Side-chain replacements in a nanobody against an MmcQ/YjbR family protein

The target is a putative bacterial DNA-binding protein of the MmcQ/YjbR family.

Target sequence: MSALDTLLAHALTYPEAWEDHPWGETVVKVRQKIFVFLGREAGEGCHVTVKLPRSGPFALDMPNVAATGYGLGRAGWVTAKFAAGEDVPLDLLRGWVKESYQAVAPKKLATLLGA

Starting nanobody, numbered sequentially rather than by an antibody scheme: QVQLVESGGGLVQAGGSLRLSCAASGRTSSIYVVGWFRQAPGKEREIVGAIRWSDGSTYYADSVRGRVTISRDYAQNTVYLQMNSLKPEDTAVYYCAANTWSSDSPALMLLGFDYWGQGTQVTVSS

Modelled complex:
């Protein structure tokens, strides 16, 4: 099971999460809002884009993480890229998916995770 | 710098069809994506679909796929939403919106639409 498959399965465990494919790219939404983007890179690498209002500053210190462009970084979005064969820190990324869900989801649903 | 005006809303019977228009003006050369959104009473605004300005490729939300078509007219800076087989649950205010930045990851352009129209009401009677 690839890192992307693992993160997708994890993202789909959140309340009302569902998978969509705008222009062939994989996203996971809560209701009508995207909380994670998952994509392949050239050479079988991958990328993950999430909203990190709390962890963003620490994530941006990592060499393979950059603020998502076009003002999305000011809104807290970051993009992490991993080359083919690179270790993907799945426990860290699962935590980031949770944080992104909490930032994007209606407060009622996000509160269910904290309880 | 971009203005969007929707038109074509109204009352239609279930099973019917309606075509909405979104006329863009101002700095229309900066448009990369035009999206159609709707907001039904008591619900959050949701995407209906979008069209990339450069190549005309379209995306449709699952709830409307197969029943709507988005098209464009470059010469008139206008985007259309053709809706067929309308249902009462399609009743909503419909908005067009424009994204004026591009990304190598085109799904990202579905975030942060910069400019919005004022909306047009569509009411589908049973």
């Amino acid at each position: 099971m690839s890192a992307l498959d693992t993160l997708l399965a994890h993202a789909l465990t959140y309340p009302e999460a569902w998978e969509d494919h705008p222009w062939g790219e994989t996203v996971v939404k809560v209701r009508q809002k995207i909380f994670v983007f998952l994509g392949r890179e050239a050479g079988e690498g991958c990328h993950v884009t999430v909203k990190l209002p709390r962890s963003g500053p620490f994530a941006l210190d990592m060499p393979n993480v950059a603020a998502t462009g076009y003002g999305l970084g000011r809104a807290g979005w970051v993009t992490a890229k991993f080359a083919a064969g690179e270790d993907v820190p799945l426990d860290l990324l699962r935590g980031w998916v949770k944080e992104s869900y909490q930032a994007v989801a209606p407060k009622k649903l996000a509160t269910l995770l904290g309880a | 710098q971009v203005q969007l005006v929707e038109s074509g809303g109204g009352l239609v019977q279930a099973g019917g069809s309606l075509r909405l228009s979104c006329a863009a003006s101002g700095r229309t050369s900066s448009i990369y994506v035009v999206g159609w959104f709707r907001q039904a009473p008591g619900k959050e605004r949701e995407i209906v679909g979008a069209i990339r300005w450069s190549d005309g490729s379209t995306y449709y939300a699952d709830s409307v796929r197969g029943r709507v078509t988005i098209s464009r007219d470059y010469a008139q800076n206008t985007v259309y939403l053709q809706m067929n087989s309308l249902k009462p649950e399609d009743t909503a205010v419909y908005y067009c919106a424009a994204n004026t930045w591009s990304s190598d990851s085109p799904a990202l352009m579905l975030l942060g639409f910069d400019y919005w129209g004022q909306g047009t009401q569509v009411t589908v009677s049973s």

None of these binders has been made or assayed; their structures and binding effects are all predictions.

Trial 1. Y59L+L108F+L111G changes the nanobody's CDR2 and CDR3 loops. Y59 hydrogen-bonds to target D20 and K29 and lies against P22 and W23, while both leucines touch target F37 and L72. The result is a large predicted loss, and the starting design remains the incumbent, the best so far. No reliable bound structure emerges. Losing the tyrosine hydroxyl and the side chain at 111 could both be costly, but their effects cannot be separated.

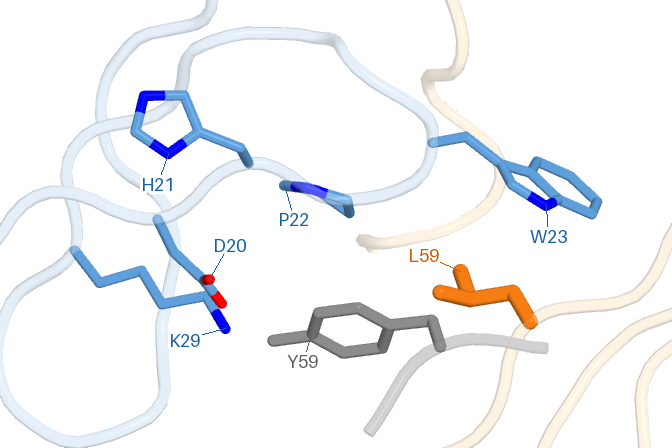
Y59L beside target D20, P22, W23 and K29, with the old side chain gray, the new one orange and target residues blue. Dashes in these pictures mark polar contacts in a single prediction; the description keeps to bonds found in a majority of the models.

Trial 2. G112R replaces a CDR3 glycine that has no consistent contact with the target. It brings a predicted gain and enters the incumbent. The arginine hydrogen-bonds to the backbone of target Y70 and rests on L72, while binder S57 gains hydrogen bonding to target W23. Arginine probably suits this spot because its long stem can cover a nonpolar residue while its tip reaches a backbone carbonyl.

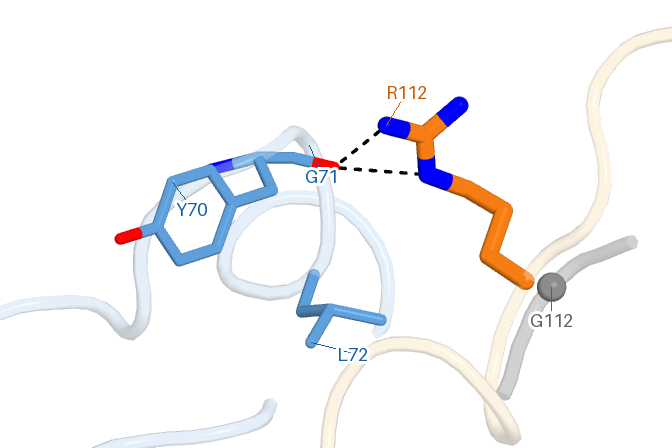
G112R with target Y70, G71 and L72.

Trial 3. Y59W+W101F exchanges aromatic rings at binder Y59, the hydrogen-bond partner of target D20 and K29, and at W101, which leans on target Y70. A large predicted loss follows. F101 still touches Y70, and W59 still covers target P22 and W23, but the bonds to D20 and K29 are gone. This suggests that position 59 needs the hydroxyl as well as a ring, although W101F may share the cost.

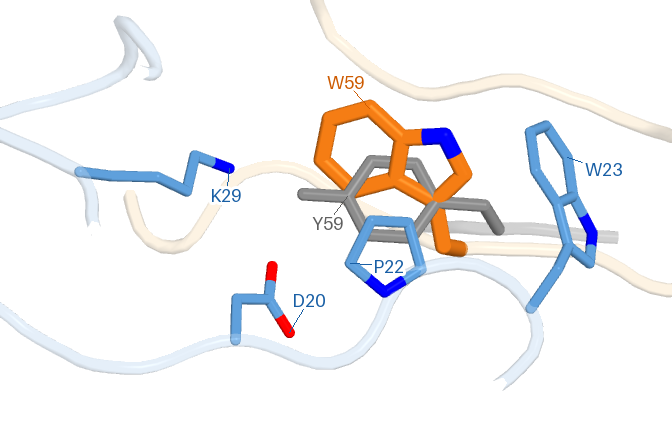
Y59W with target D20, P22, W23 and K29.

Trial 4. A107G removes the methyl group of a CDR3 alanine nestled among target P22, E25 and F37. The outcome is a predicted loss. Glycine keeps the backbone hydrogen bond to E25 but gives up the packing, and binder S57 loses its side-chain bond to target W23. The methyl likely fills a small hollow, and glycine may also loosen the loop.

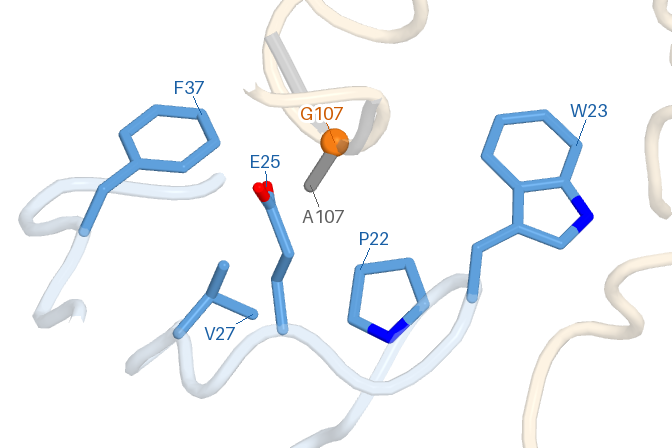
A107G among target P22, W23, E25, V27 and F37.

Trial 5. P106V+L111D+R112I alters CDR3, where P106 touches target W23 and E25, L111 sits on F37, L72 and W77, and R112 bonds to the Y70 backbone. The predicted loss is large. V106 keeps W23 and forms a backbone bond to E25, but D111 only grazes target I34, and I112 touches L72 without bonding to Y70. A carboxylate is costly to bury against nonpolar residues, making L111D a plausible contributor.

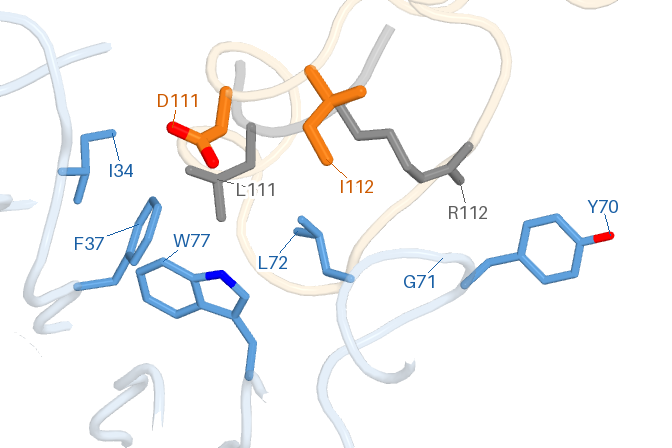
L111D+R112I with target I34, F37, Y70, L72 and W77.

Trial 6. L108I moves the branch point of a CDR3 side chain that contacts target F37, T68 and L72. Predicted binding is essentially unchanged, so the incumbent keeps leucine. Isoleucine holds on to F37 and trades the other partners for target T49, while binder S57 loses its side-chain bond to target W23. This patch seems to accept either aliphatic shape.

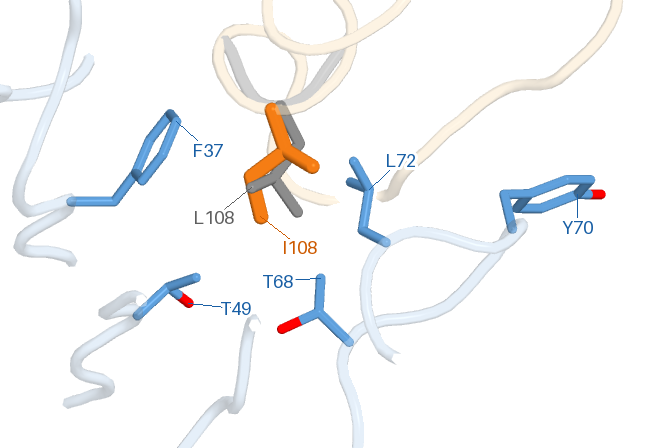
L108I with target F37, T49, T68 and L72.

Trial 7. S103G+L108G strips the side chains from binder S103, which touches target Y70, and L108, which meets F37, T68 and L72. Together they cause a large predicted loss. The binder backbone at 102 to 104 forms new hydrogen bonds to Y70, yet G108 only skims the surface, and the salt bridge from binder E44 to target K33 disappears, as does S57's bonding to target W23. The new bonds apparently cannot repay these losses and a more flexible loop.

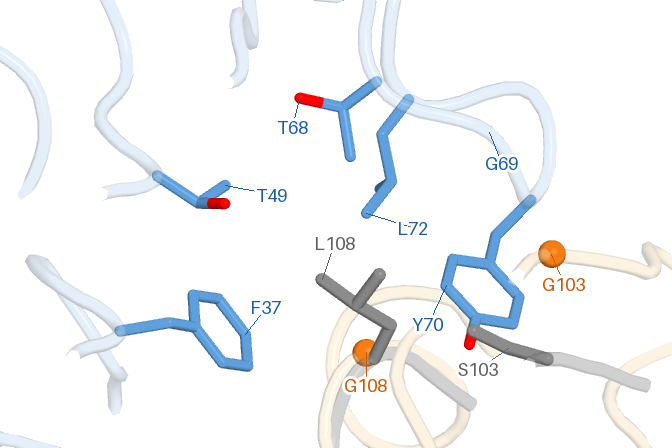
S103G+L108G with target F37, T68, Y70 and L72.

Trial 8. D104L+L108I replaces a CDR3 aspartate that only brushes target E25 and revisits the leucine over F37, T68 and L72. The pair yields a predicted gain, and both replacements are carried forward. L104 lies against target T68 and G69, and I108 keeps F37. Binder N99 and T100 now engage target Y70 as W101 lets go. Since L108I alone is neutral, the gain probably comes from the new nonpolar contact at 104, perhaps helped by the isoleucine.

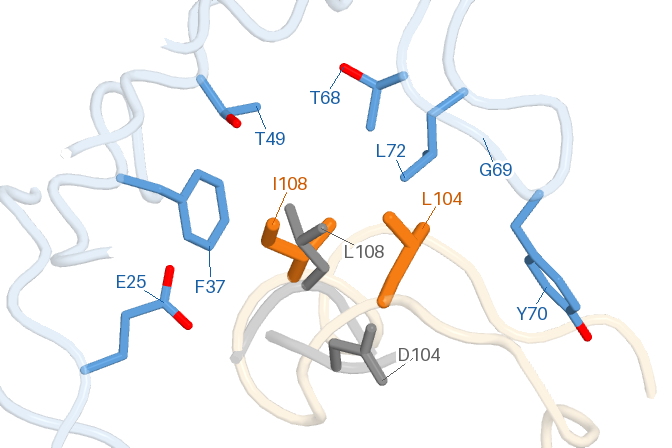
D104L+L108I with target E25, F37, T68, G69 and Y70.

Trial 9. L111I+D114E reshapes the binder leucine on target F37, L72 and W77 and lengthens the CDR3 aspartate that hydrogen-bonds to target Y70. This produces a large predicted loss. The variant cannot be placed on the target with confidence, so contacts offer no explanation. Both replacements preserve chemical character, which suggests that exact shape or reach matters at one or both positions.

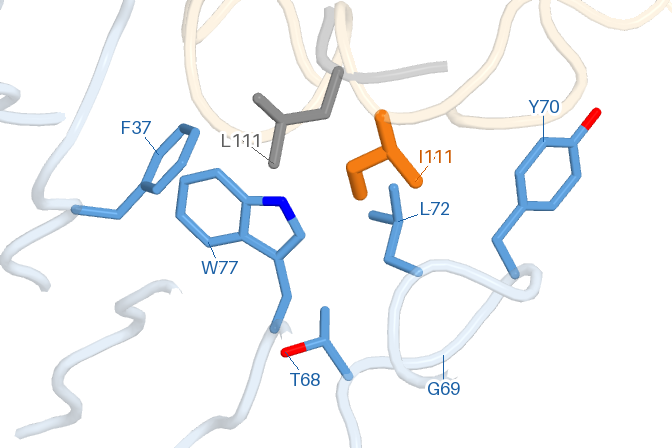
L111I laid onto the earlier design's pose, near target F37, L72 and W77.

Trial 10. Y59Q+L110I+L111K changes binder Y59 and L110, which both lie against target P22 and W23, along with L111 on F37, L72 and W77. The prediction is a large loss, with no dependable model of the complex. Glutamine can hydrogen-bond but lacks tyrosine's ring and reach, and lysine brings charge to a nonpolar patch; either might be responsible.

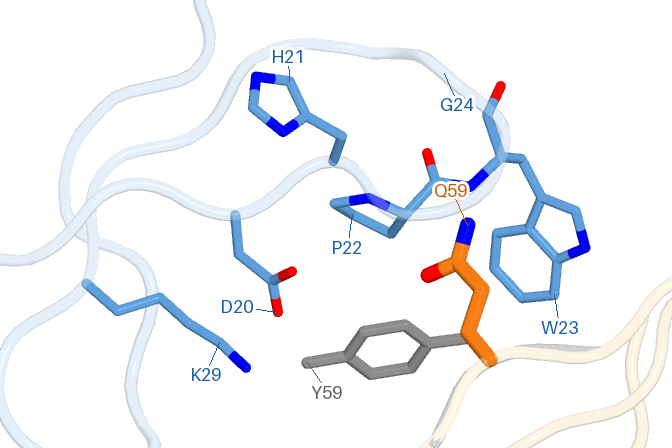
Y59Q laid onto the earlier design's pose, near target D20, P22, W23 and K29.

Trial 11. A50S+S105R+L111R involves binder A50, which touches target W23, S105, which hydrogen-bonds to E25, and L111 on the patch around F37. The combination gives a large predicted loss and leaves the binding geometry uncertain. Although arginine could complement the charge of E25, these long, charged side chains may simply not fit where serine and leucine sit.

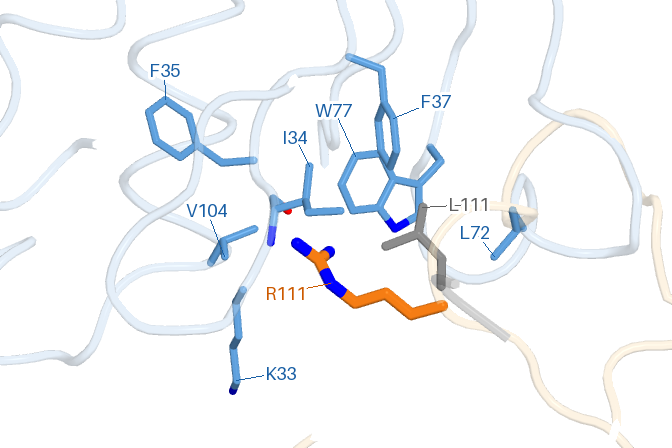
L111R laid onto the earlier design's pose, near target K33, I34, F37, L72 and W77.

Trial 12. Y59E+I108N replaces the binder tyrosine bonded to target D20 and K29 and the isoleucine resting on F37. A large predicted loss results, and no trustworthy pose is available to inspect. Glutamate might attract K29 but would also face the negative D20, while asparagine is probably too polar to cover F37 well.

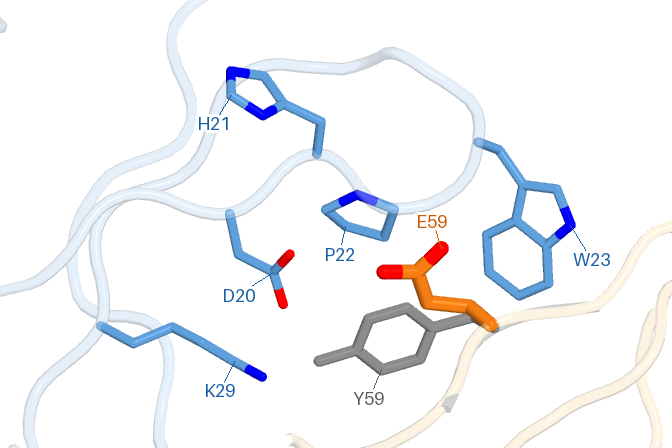
Y59E laid onto the earlier design's pose, near target D20, P22, W23 and K29.

Trial 13. T100W+I108L+R112E restores leucine over target F37 and replaces binder T100 and R112, both hydrogen-bonded to target Y70. R112 also lies near the like charge of target R74. The variant shows a large predicted loss. L108 packs against target F37 and T49, but W100 finds no lasting contact and E112 scarcely reaches G71 and L72. Losing the hold on Y70 seems to outweigh any relief from charge repulsion.

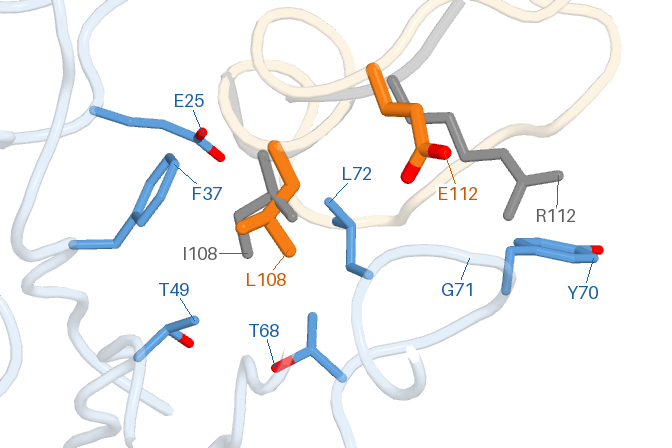
I108L+R112E with target F37, T49, Y70, G71 and L72.

Trial 14. I51P+T58S+T100V changes two CDR2 residues at the fringe of target W23 and the CDR3 threonine bonded to Y70. It ends in a large predicted loss, without a credible bound structure. Proline may distort the strand leading into CDR2, and valine lacks threonine's hydroxyl, but the cause remains unresolved.

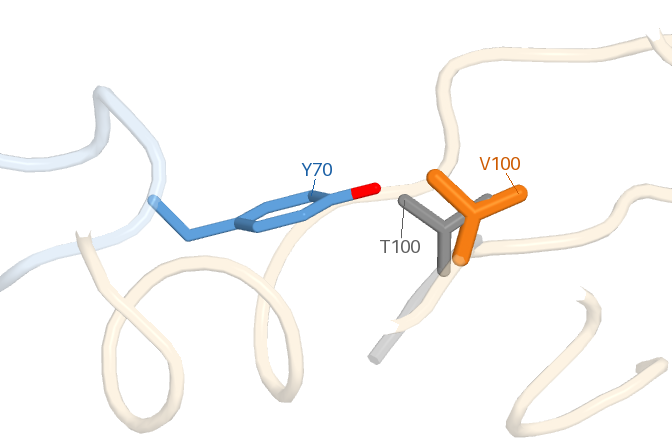
T100V laid onto the earlier design's pose, beside target Y70.

Trial 15. I51F+Y59M enlarges binder I51, in glancing contact with target W23, and replaces the tyrosine that bonds to D20 and K29. Here the predicted loss is large. F51 stays peripheral, and M59 covers target P22 and W23 without the hydrogen bonds. Framework residues E44 and D62 also release target K33 and W18. As in trial 3, nonpolar contact alone appears insufficient at 59, though I51F may contribute.

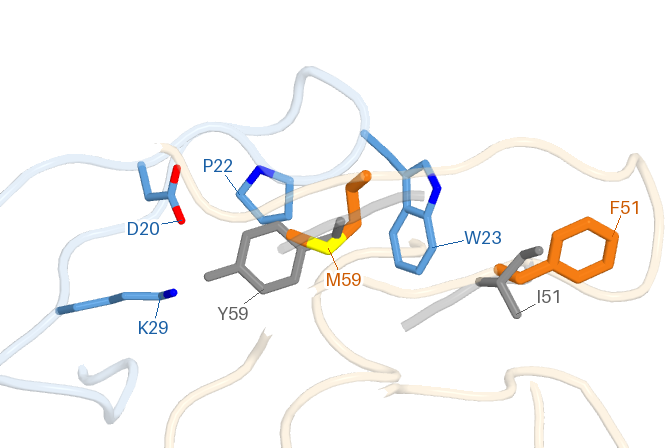
I51F+Y59M with target D20, P22, W23 and K29.

Trial 16. R112L+D114Y replaces two charged CDR3 residues that each touch and hydrogen-bond to target Y70. The pair incurs a large predicted loss. L112 still lies on target Y70 and L72, but Y114 makes little contact, and neither retains the hydrogen bonding. Binder N99 and T100 also leave Y70, while S103 and L104 engage it. The polar network around this tyrosine probably supplies something that hydrophobic bulk cannot.

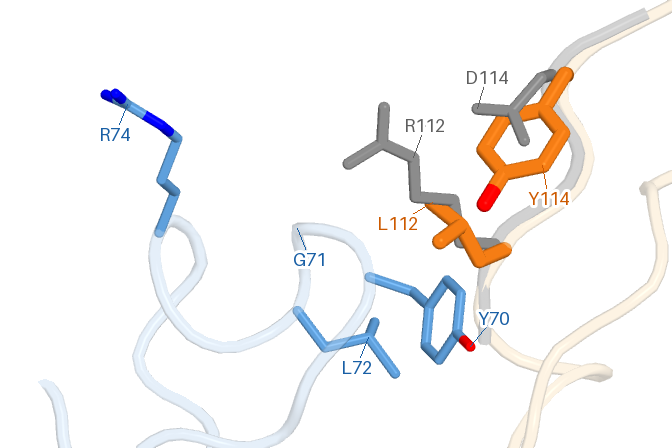
R112L+D114Y with target Y70, G71, L72 and R74.

Trial 17. V33L+T100E+S105T alters V33 in CDR1, which only grazes target W23, and T100 and S105 in CDR3, which hydrogen-bond to Y70 and E25 respectively. A predicted gain makes this variant the incumbent. L33 now packs against W23, and T105 adds packing on E25 while keeping the hydrogen bond. E100 gives up the side-chain bond to Y70 but keeps the backbone bond and rests against the residue. Slightly larger side chains may be closing gaps, though none can be credited alone.

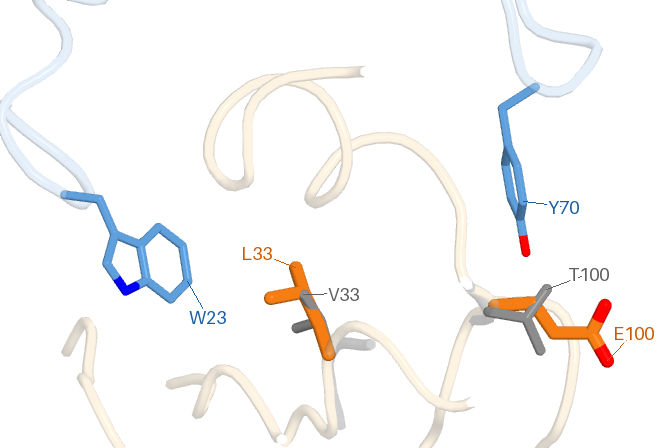
V33L+T100E with target W23 and Y70.

Trial 18. A50E+R52K+L111F changes binder A50, which sits against target W23, R52, which lightly touches it, and L111 on F37, L72 and W77. The incumbent stays, as the variant suffers a large predicted loss. Its position on the target is too uncertain to read contacts from. Glutamate may crowd W23, and phenylalanine, though nonpolar, may be the wrong shape for the leucine's site.

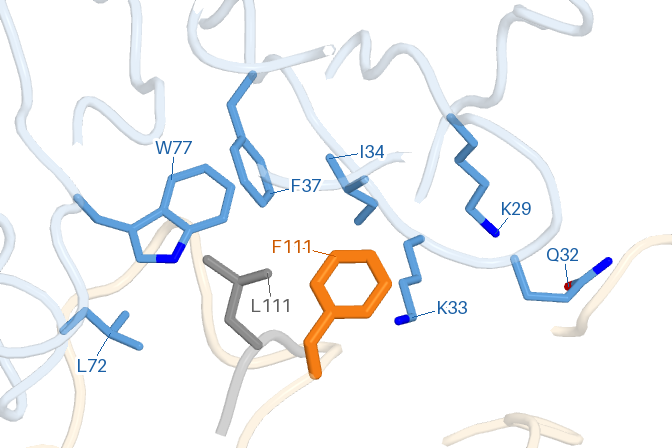
L111F laid onto the earlier design's pose, near target I34, F37, L72 and W77.

The best design overall comes from trial 17 and carries V33L+T100E+D104L+S105T+L108I+G112R. It shows a large predicted gain over the start, with a confidently modelled interface.

Final sequence: QVQLVESGGGLVQAGGSLRLSCAASGRTSSIYLVGWFRQAPGKEREIVGAIRWSDGSTYYADSVRGRVTISRDYAQNTVYLQMNSLKPEDTAVYYCAANEWSSLTPAIMLLRFDYWGQGTQVTVSS

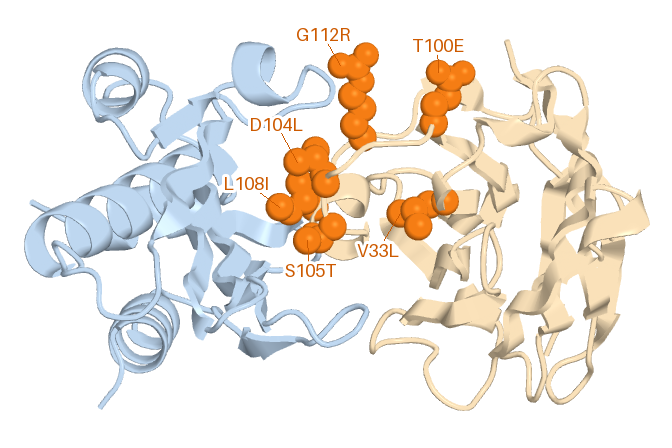
The whole final complex, with the target pale blue, the binder pale orange and side chains that differ from the start as orange spheres.

The predictions favor a binder that covers the target's F37, L72 and W77 patch with well-fitted aliphatic side chains: leucine at 111, isoleucine or leucine at 108, and alanine at 107. Leucine at 104 extends this cover to target T68 and G69. Around target P22 and W23, they favor close nonpolar contact from binder L33, A50, P106 and L110, together with Y59, whose hydroxyl also reaches target D20 and K29.

Polar contacts complete the modelled interface. Arginine at 112, aspartate at 114 and the backbone at 100 hold target Y70, a small hydroxyl side chain at 105 meets target E25, and framework E44 and R65 form salt bridges with target K33 and D20.

The predictions argue against glycine at 107 or 108, charge on the nonpolar patch, and trading the hydrogen bonds at 112 and 114 for bulk. Every variant that replaces Y59 or L111 shows a large predicted loss, always alongside other replacements, so the cautious choice is to keep both.